Biochemist: The target is the stress response protein YvgO, with this sequence: MSIPTPLNQSLNQEKPQFKTSAIDLSIGLDLLGIGNSIRDAIVQSNNRSGFVKNCMETAFYSAGQRYNVMVFNLSQGYHNGLRGVKFYGSANYHGVIYGIWVFESGQFTNQGDGGWINWAFKGWFDRNGQTVTFLKP

The starting minibinder is: KVIRRRYRLRIYYYPDGFIIVIFTNIYEDENGEEHEKPYLIVLINEEDLERQKEMLIKMIEEEDAAQ

In silico complex, binder last:
Amino acid sequence: MSIPTPLNQSLNQEKPQFKTSAIDLSIGLDLLGIGNSIRDAIVQSNNRSGFVKNCMETAFYSAGQRYNVMVFNLSQGYHNGLRGVKFYGSANYHGVIYGIWVFESGQFTNQGDGGWINWAFKGWFDRNGQTVTFLKP
Amino acid sequence: KVIRRRYRLRIYYYPDGFIIVIFTNIYEDENGEEHEKPYLIVLINEEDLERQKEMLIKMIEEEDAAQ
């Protein structure tokens, strides 16, 4: 199945400032919902690569399939050139802490092991080795 | 550009021992307007909170330095 074609309808991020108490609802992200889904992924995944993939899919879907996603094992080196970060979270999967980014564009370099137990990403990108350049959708 | 900054934690405890923390960076820009940028920490126990919080603060500081 091809990626949904119709709707790069993303309104630009030029919005009035809102006074929201704890959550910036202008970007449409349900942070507790994402947290609950990550908790479920921790409970339901049978291994690290399964968790990493489930976490990536959860973040991508929860962000409305309109943003790029990176999940990365924070115990190894990386260069973070991501831009337009709408959400960042972290989670501990059986002693390994992973970062989760939802973002518009930019570049990320994995400076450690490239196995799927260490990272997953989804969205619009070109990959050159362990450097991934993400494009605006 | 950021005039001042503080952090807020909201902690949600679950019966199976999980803890979800919404960590919010609350900052004031040069126009005097207040902004909130929330972050998520999912913990399997309270011991891990300081480590994950430190990682997050480091990322926020790196983001600010890149500005």
């Amino acid at each position: 199945m091809s990626i949904p074609t119709p709707l790069n309808q993303s309104l630009n991020q030029e919005k009035p400032q809102f006074k929201t108490s704890a959550i910036d609802l202008s970007i449409g992200l349900d942070l507790l919902g994402i947290g609950n889904s990550i908790r479920d992924a921790i409970v339901q995944s049978n291994n690290r690569s399964g968790f990493v993939k489930n976490c990536m899919e959860t973040a991508f879907y929860s962000a409305g399939q309109r943003y790029n996603v990176m999940v990365f094992n924070l115990s190894q080196g990386y260069h973070n050139g991501l831009r337009g970060v709408k959400f960042y979270g972290s989670a501990n999967y059986h002693g390994v802490i992973y970062g989760i980014w939802v973002f518009e564009s930019g570049q990320f370099t994995n400076q450690g092991d490239g196995g799927w137990i260490n990272w997953a990403f989804k969205g619009w990108f070109d990959r050159n080795g362990q450097t991934v350049t993400f494009l605006k959708p | 550009k950021v005039i001042r900054r503080r952090y807020r934690l909201r902690i949600y405890y679950y019966p199976d021992g999980f803890i979800i923390v919404i960590f919010t960076n609350i900052y004031e820009d040069e126009n005097g307007e207040e902004h909130e940028k929330p972050y998520l920490i999912v913990l399997i126990n309270e011991e891990d909170l300081e480590r994950q919080k430190e990682m997050l603060i480091k990322m926020i500081e790196e983001e600010d330095a890149a500005q």

Structural biologist: All structures and binding outcomes here are computed predictions, not laboratory measurements.

Biochemist: What happens when the binder takes K to V at position 37 and Q to D at position 52?

Structural biologist: It is predicted to bind worse than the start. On the binder's helix, Q52 hydrogen-bonds to target S90 and rests against target I97, while K37, on its third strand, only grazes target V85. A shorter, charged aspartate may struggle to replace glutamine, but the variant has no reliable pose to check.

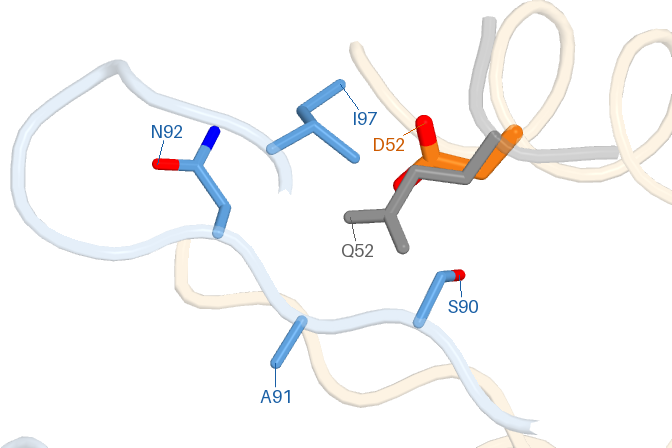
Q to D at position 52, overlaid on the earlier pose, with the old side chain gray, the new one orange and target S90, A91, N92 and I97 blue. These views use one predicted model apiece and draw its polar contacts as dashes; only those that persist from model to model count as bonds in the text.

Biochemist: What about Y to N at position 14 with I to R at position 22?

Structural biologist: Predicted binding is worse. Y14, on the binder's first strand, hydrogen-bonds to target N36 and lies against target R39. I22, on its second strand, meets target L31 and L32. The new pose is uncertain, but asparagine probably lacks tyrosine's reach, and arginine brings charge to a greasy patch.

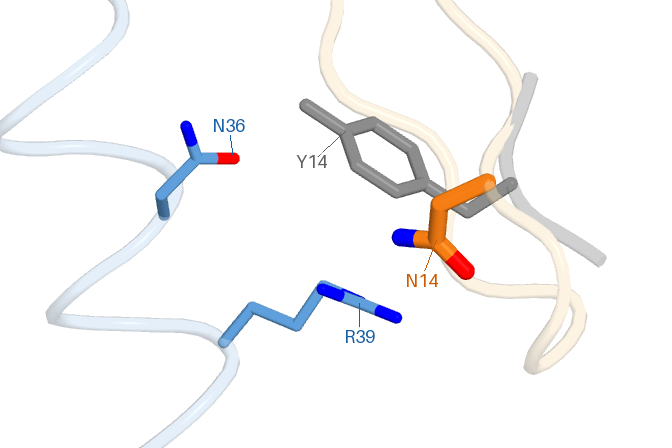
Y to N at position 14, overlaid on the earlier pose, with target N36 and R39.

Biochemist: And I to L at position 41 with N to D at position 45?

Structural biologist: This design is predicted to bind far better and becomes the incumbent, the base for further changes. Either side chain at binder strand position 41 just brushes target S90, and loop position 45 has no lasting contact before or after. The pose shifts, settling binder D48 against target N92. The benefit may be indirect, and neither change can be credited alone.

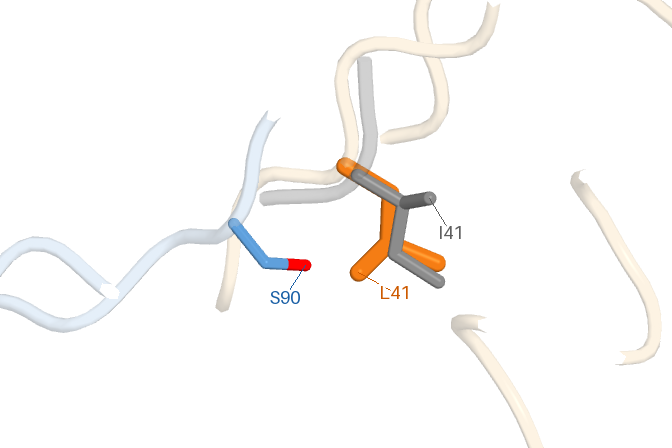
I to L at position 41 near target S90, with the old binder overlaid on the new pose.

Biochemist: How do Y to L at position 13 and P to L at position 15 fare?

Structural biologist: The pair is predicted to bind worse than the incumbent. Binder position 13, on the first strand, trades target L7 for L11, while position 15 still makes no stable contact. Losing proline might loosen the binder's loop, but the contacts offer no clear explanation.

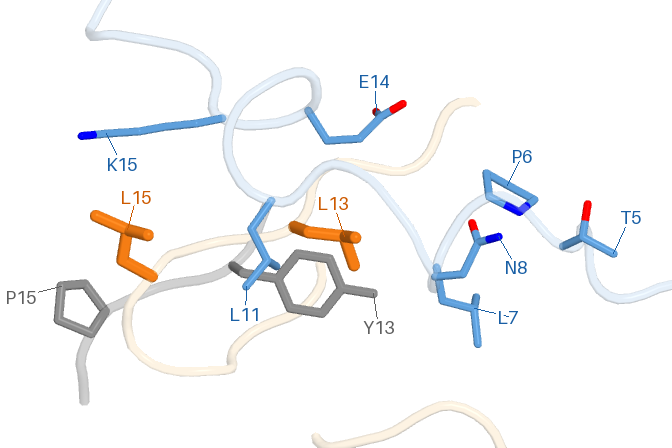
Y to L at position 13 and P to L at position 15, with target residues including L7 and L11.

Biochemist: What follows from I to K at position 22 and E to L at position 50?

Structural biologist: Far worse predicted binding. Binder K22 retains contact with target L31 and adds a salt bridge to target D24, yet binder I20 loses target L32 and N36, and binder L40 exchanges target I34 for L31. Helix position 50 stays uninvolved. Charge at 22 plausibly disturbs the surrounding hydrophobic packing more than a salt bridge can repay.

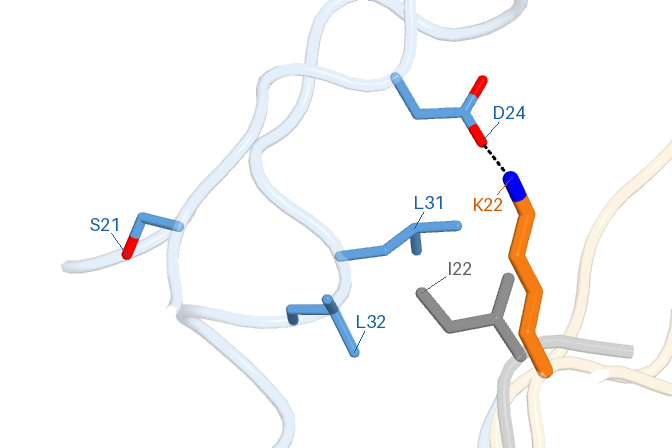
I to K at position 22, with target D24, L31 and L32.

Biochemist: Suppose we take F to M at position 18 and Q to K at position 52?

Structural biologist: That design is predicted to bind worse. On the binder's second strand, M18 keeps target R39 and I42 but gives up V43. Binder K52 loses the hydrogen bond to target S90 and only skims I97. Binder R51 and M55 also lose target I97, and M55 loses target L74, suggesting a less well seated helix.

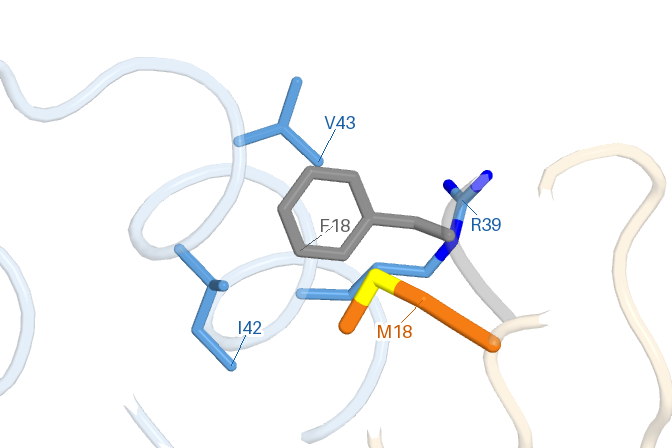
F to M at position 18, with target R39, I42 and V43.

Biochemist: What about Y to I at position 14, D to F at position 16 and L to N at position 40?

Structural biologist: Binding is predicted to be far worse, with no dependable pose. The new side chains cannot reproduce binder Y14's hydrogen bond to target N36 or loop residue D16's salt bridge to target R39. Binder L40 normally nestles against target I34, G35 and F87, a nonpolar site probably ill suited to asparagine. Any of these could contribute.

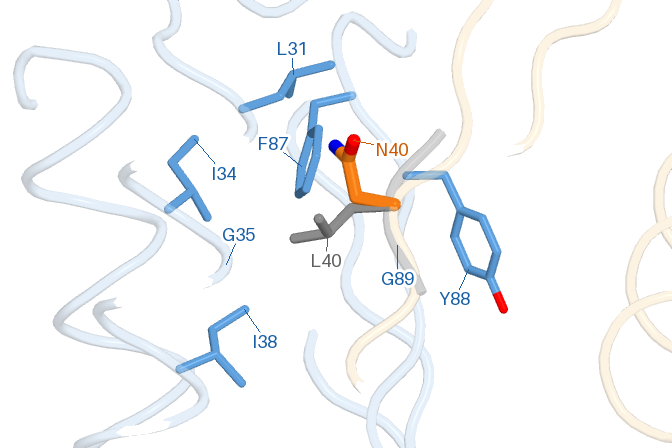
L to N at position 40, overlaid on the earlier pose, with target residues including I34, G35 and F87.

Biochemist: And Y to R at position 7 with L to A at position 43?

Structural biologist: It is predicted to bind better, so both enter the incumbent. Neither strand position consistently touches the target, before or after. As the pose shifts, binder R8 forms a salt bridge with target D24 and binder I22 regains target L32. However, binder E36 nears the like-charged target D24, binder I20 loses target L32, and binder V42 loses its backbone hydrogen bond to target N92. These mixed effects leave the cause unclear.

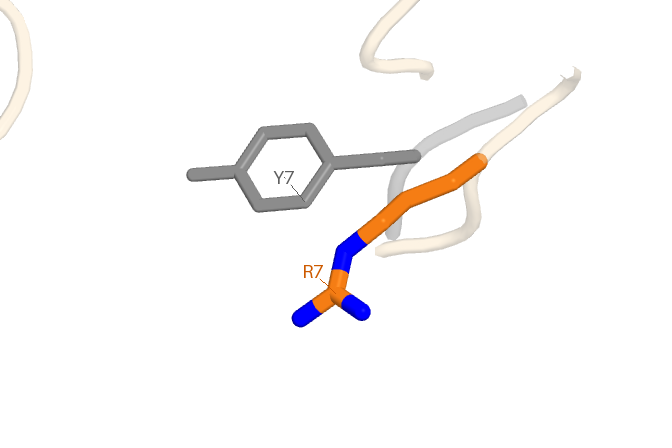
Y to R at position 7, with the old binder overlaid on the new pose and no target residue close enough to draw.

Biochemist: What comes of R to Y at position 7, F to M at position 18 and R to K at position 51?

Structural biologist: Better predicted binding, and a new incumbent. The restored binder Y7 makes no lasting contact, M18 holds target R39 and I42 without V43, and K51 meets target I97 as arginine did. Binder I20 gains target R39, and binder V42 recovers its backbone bond to target N92. The salt bridge and repulsion at target D24 both vanish, as does binder E36's hydrogen bond to target S26. Flexible methionine may help the sheet settle here, though it also appeared in a losing design.

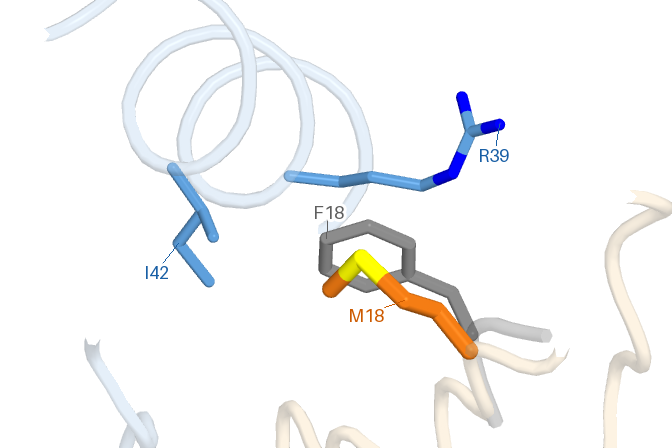
F to M at position 18 near target R39 and I42, with the old binder overlaid on the new pose.

Biochemist: How about L to I at position 9 and L to T at position 41?

Structural biologist: This one is predicted to bind far worse. Binder position 9 remains out of contact. Whereas binder L41 merely brushes target S90, T41 lies against target L31 and F87 and makes backbone hydrogen bonds with target K86 and Y88. The pose is different, suggesting that the third strand pairs in another, less favorable alignment.

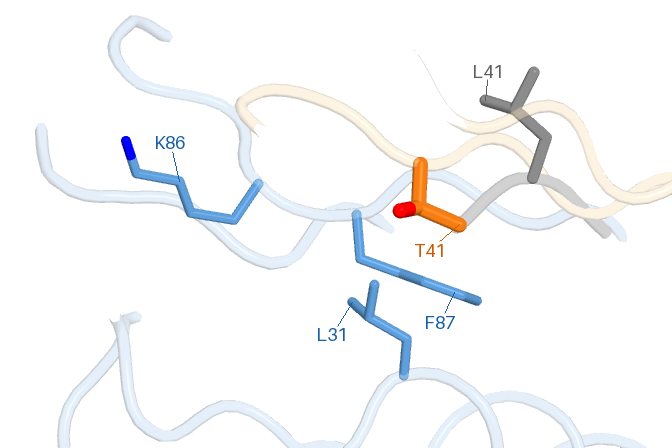
L to T at position 41 near target L31, K86 and F87, with the old binder overlaid on the new pose.

Biochemist: What do I to V at position 20 and L to F at position 40 do?

Structural biologist: Predicted binding is essentially unchanged, so the incumbent stays. The smaller binder V20 keeps target G35 and R39 but loses N36. Binder F40 retains target I34 and F87, drops G35, and adds packing with I38, Y88, G89 and I100. Its backbone bonds to target Y88 and S90 survive. The site seems to accept a larger hydrophobe, although the changes might offset each other.

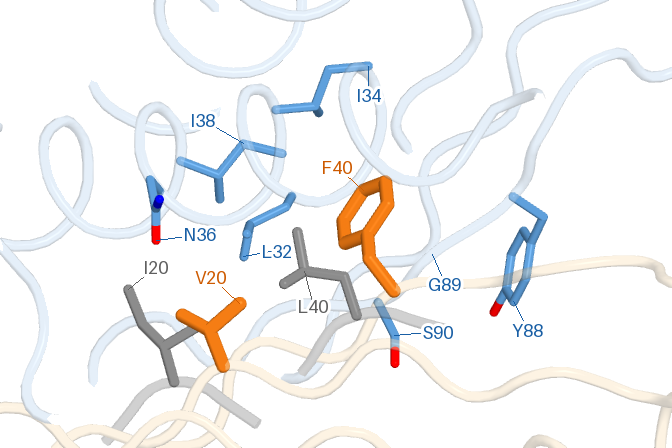
L to F at position 40 and I to V at position 20, with target residues including I34, N36, I38 and Y88.

Biochemist: And R to T at position 8, D to L at position 48 and M to R at position 55?

Structural biologist: Together they are predicted to bind far worse. Binder position 8 has no stable contact either way. On the binder's helix, L48 still touches target N92 but cannot make aspartate's hydrogen bond, while R55 keeps target L74 and loses I97. Binder K51 loses target I97 too. The helix probably suffers from putting a hydrophobe at a polar site and a charge at a nonpolar one.

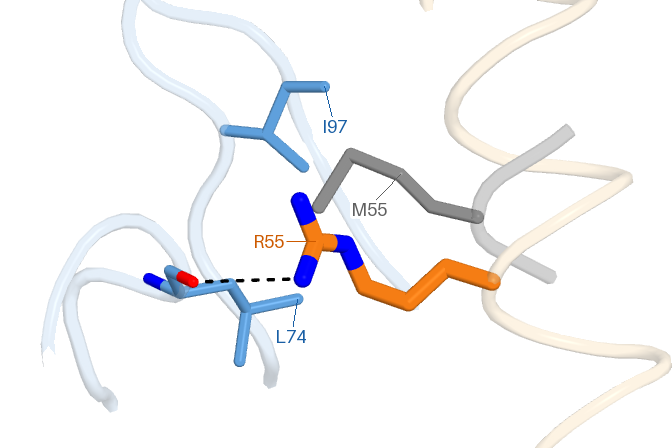
M to R at position 55, with target L74 and I97.

Biochemist: What if we combine M to F at position 18 with L to A at position 41?

Structural biologist: The prediction is worse binding. Binder F18 regains target V43 alongside R39 and I42, and binder A41 grazes target S90 just as leucine does. The contacts don't explain the decline; alanine may support the binder's strand less well.

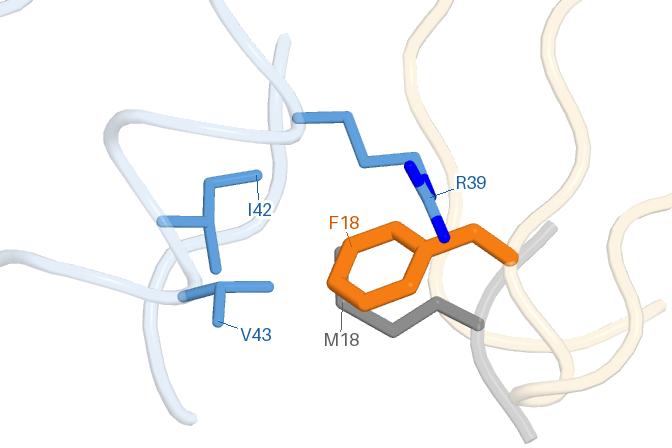
M to F at position 18, with target R39, I42 and V43.

Biochemist: How does Y to I at position 14 fare with P to V at position 38?

Structural biologist: It is predicted to bind worse. Binder I14 has no hydrogen bond to target N36 and scarcely reaches target R39, which binder I20 also loses while gaining target L32. On the third strand, binder V38 adds target L25 to the existing L31 contact, apparently too little to compensate.

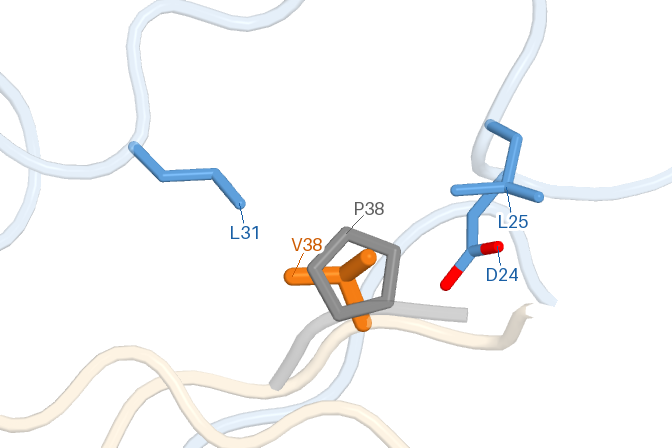
P to V at position 38, with target D24, L25 and L31.

Biochemist: And L to I at position 9 with Y to F at position 14?

Structural biologist: Predicted binding again comes out worse. Binder I9 picks up target S10. Binder F14 keeps a ring against target R39 but lacks the hydroxyl that bonds to target N36. That suggests the hydroxyl matters, though I9 may share the responsibility.

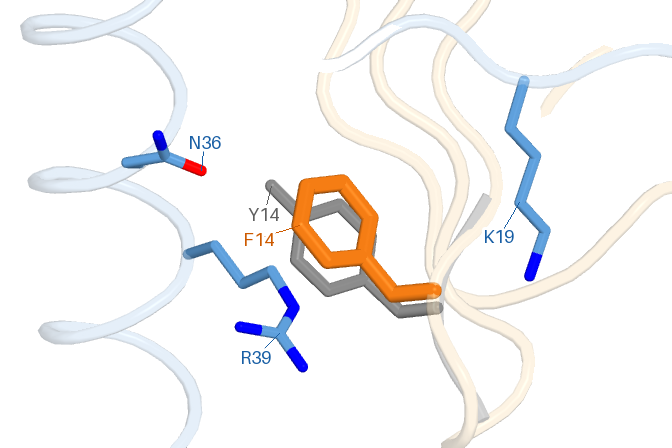
Y to F at position 14 near target K19, N36 and R39, with the old binder overlaid on the new pose.

Biochemist: What about E to D at position 36 and Y to F at position 39?

Structural biologist: The design is predicted to bind about as well as the incumbent, which is retained. On the binder's third strand, neither acid at 36 engages the target steadily, and F39 rests on target Y88 as tyrosine does. Here the ring appears sufficient without its hydroxyl.

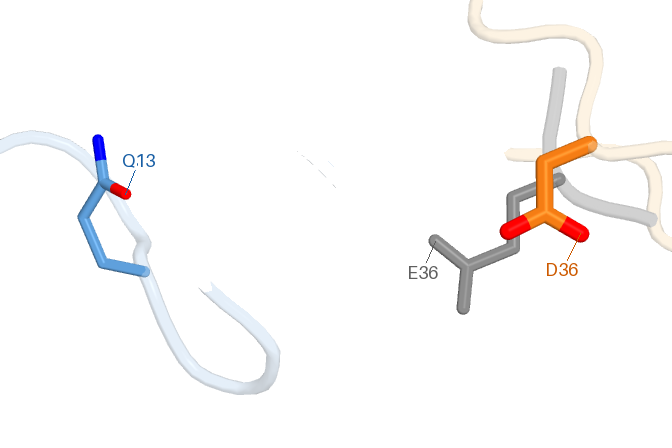
E to D at position 36, with target Q13.

Biochemist: Where do I to N at position 20 and Q to H at position 52 lead?

Structural biologist: To worse predicted binding. Binder H52 preserves glutamine's contacts, including the hydrogen bond to target S90, and adds target A91 and N92. Binder N20 keeps target G35 but loses N36 and R39. Reduced hydrophobic cover over the target's helix seems the likelier cause.

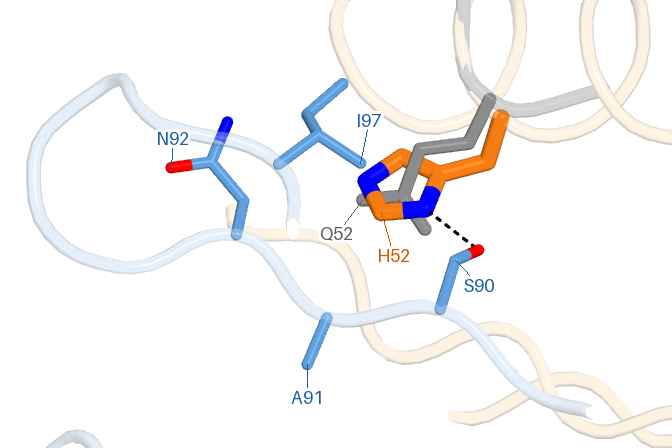
Q to H at position 52, with target S90, A91, N92 and I97.

Biochemist: How about Y to F at position 14 with D to E at position 48?

Structural biologist: That combination is predicted to bind worse. Binder F14 touches target R39 and now P4, but again forfeits the bond to target N36. The longer binder E48 still hydrogen-bonds to target N92, while binder K51 slips off target I97. The missing hydroxyl is again a suspect, as is the shift in helix contacts.

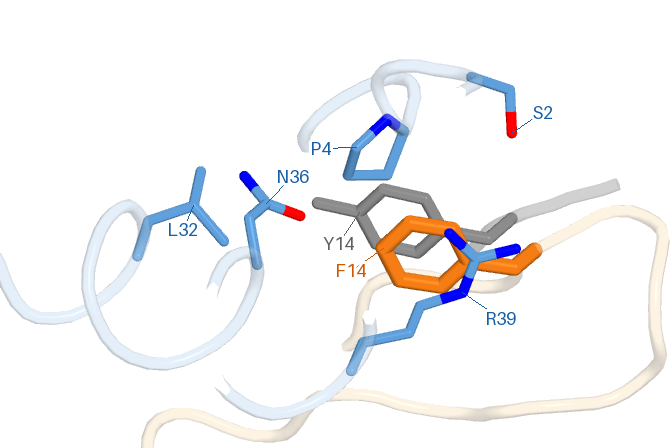
Y to F at position 14, with target residues including P4, N36 and R39.

Biochemist: And E to T at position 36 with Q to K at position 52?

Structural biologist: Predicted binding is about level, and neither change is kept. Binder T36 lightly touches target S26. Binder K52 loses the hydrogen bond to target S90 and contact with I97, but lies along target S90 and A91. Binder V42 also loses its backbone bond to target N92. Glutamine's hydrogen bond therefore looks dispensable in this setting.

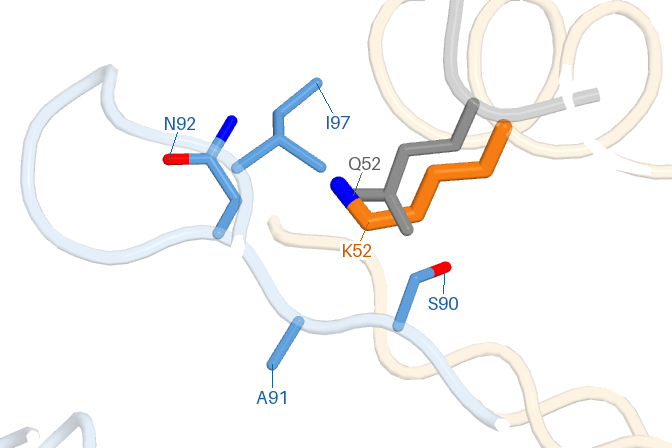
Q to K at position 52, with target S90, A91, N92 and I97.

Biochemist: Which design is best overall?

Structural biologist: The incumbent carrying F to M at position 18, I to L at position 41, L to A at position 43, N to D at position 45 and R to K at position 51. It has a confidently modelled interface and is predicted to bind far better than the start. Its sequence is: KVIRRRYRLRIYYYPDGMIIVIFTNIYEDENGEEHEKPYLLVAIDEEDLEKQKEMLIKMIEEEDAAQ

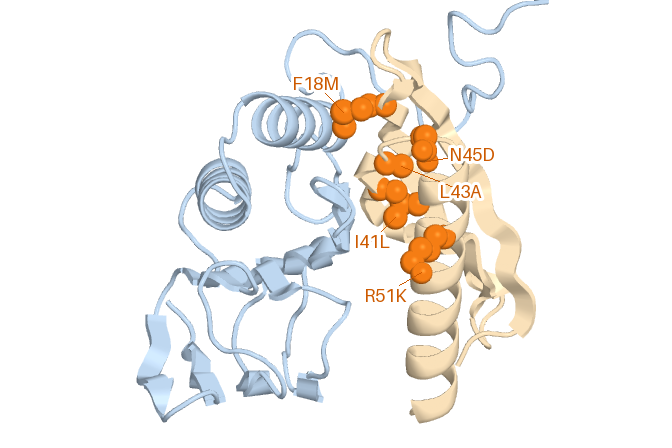
The whole final complex, with the target pale blue, the binder pale orange and side chains that differ from the start as orange spheres.

Biochemist: So what does this target want from a binder?

Structural biologist: The predictions favor a strand that pairs with the target's own, with binder L40 and V42 making backbone hydrogen bonds along target Y88, S90 and N92. Position 40 suits leucine or phenylalanine, and position 39 an aromatic ring. Nonpolar side chains at binder positions 18, 20 and 22 cover the target's helix from L31 to I42. Beside them, binder Y14 offers a hydroxyl to target N36 and a ring to target R39, which also pairs with binder D16.

On the binder's helix, the predictions favor aspartate at 48 for target N92 and hydrophobes at 55, 56 and 59 for target L74, I97 and Y88. Position 52 suits glutamine but can tolerate lysine. Positions with little direct contact deserve attention too, since the largest predicted gain comes with binder L41 and D45 together.

Because the changes come in groups, individual preferences remain inferences. Still, the predictions argue against replacing binder Y14, placing positive charge at 22 or 55, putting asparagine at 20 or 40, or shrinking L41.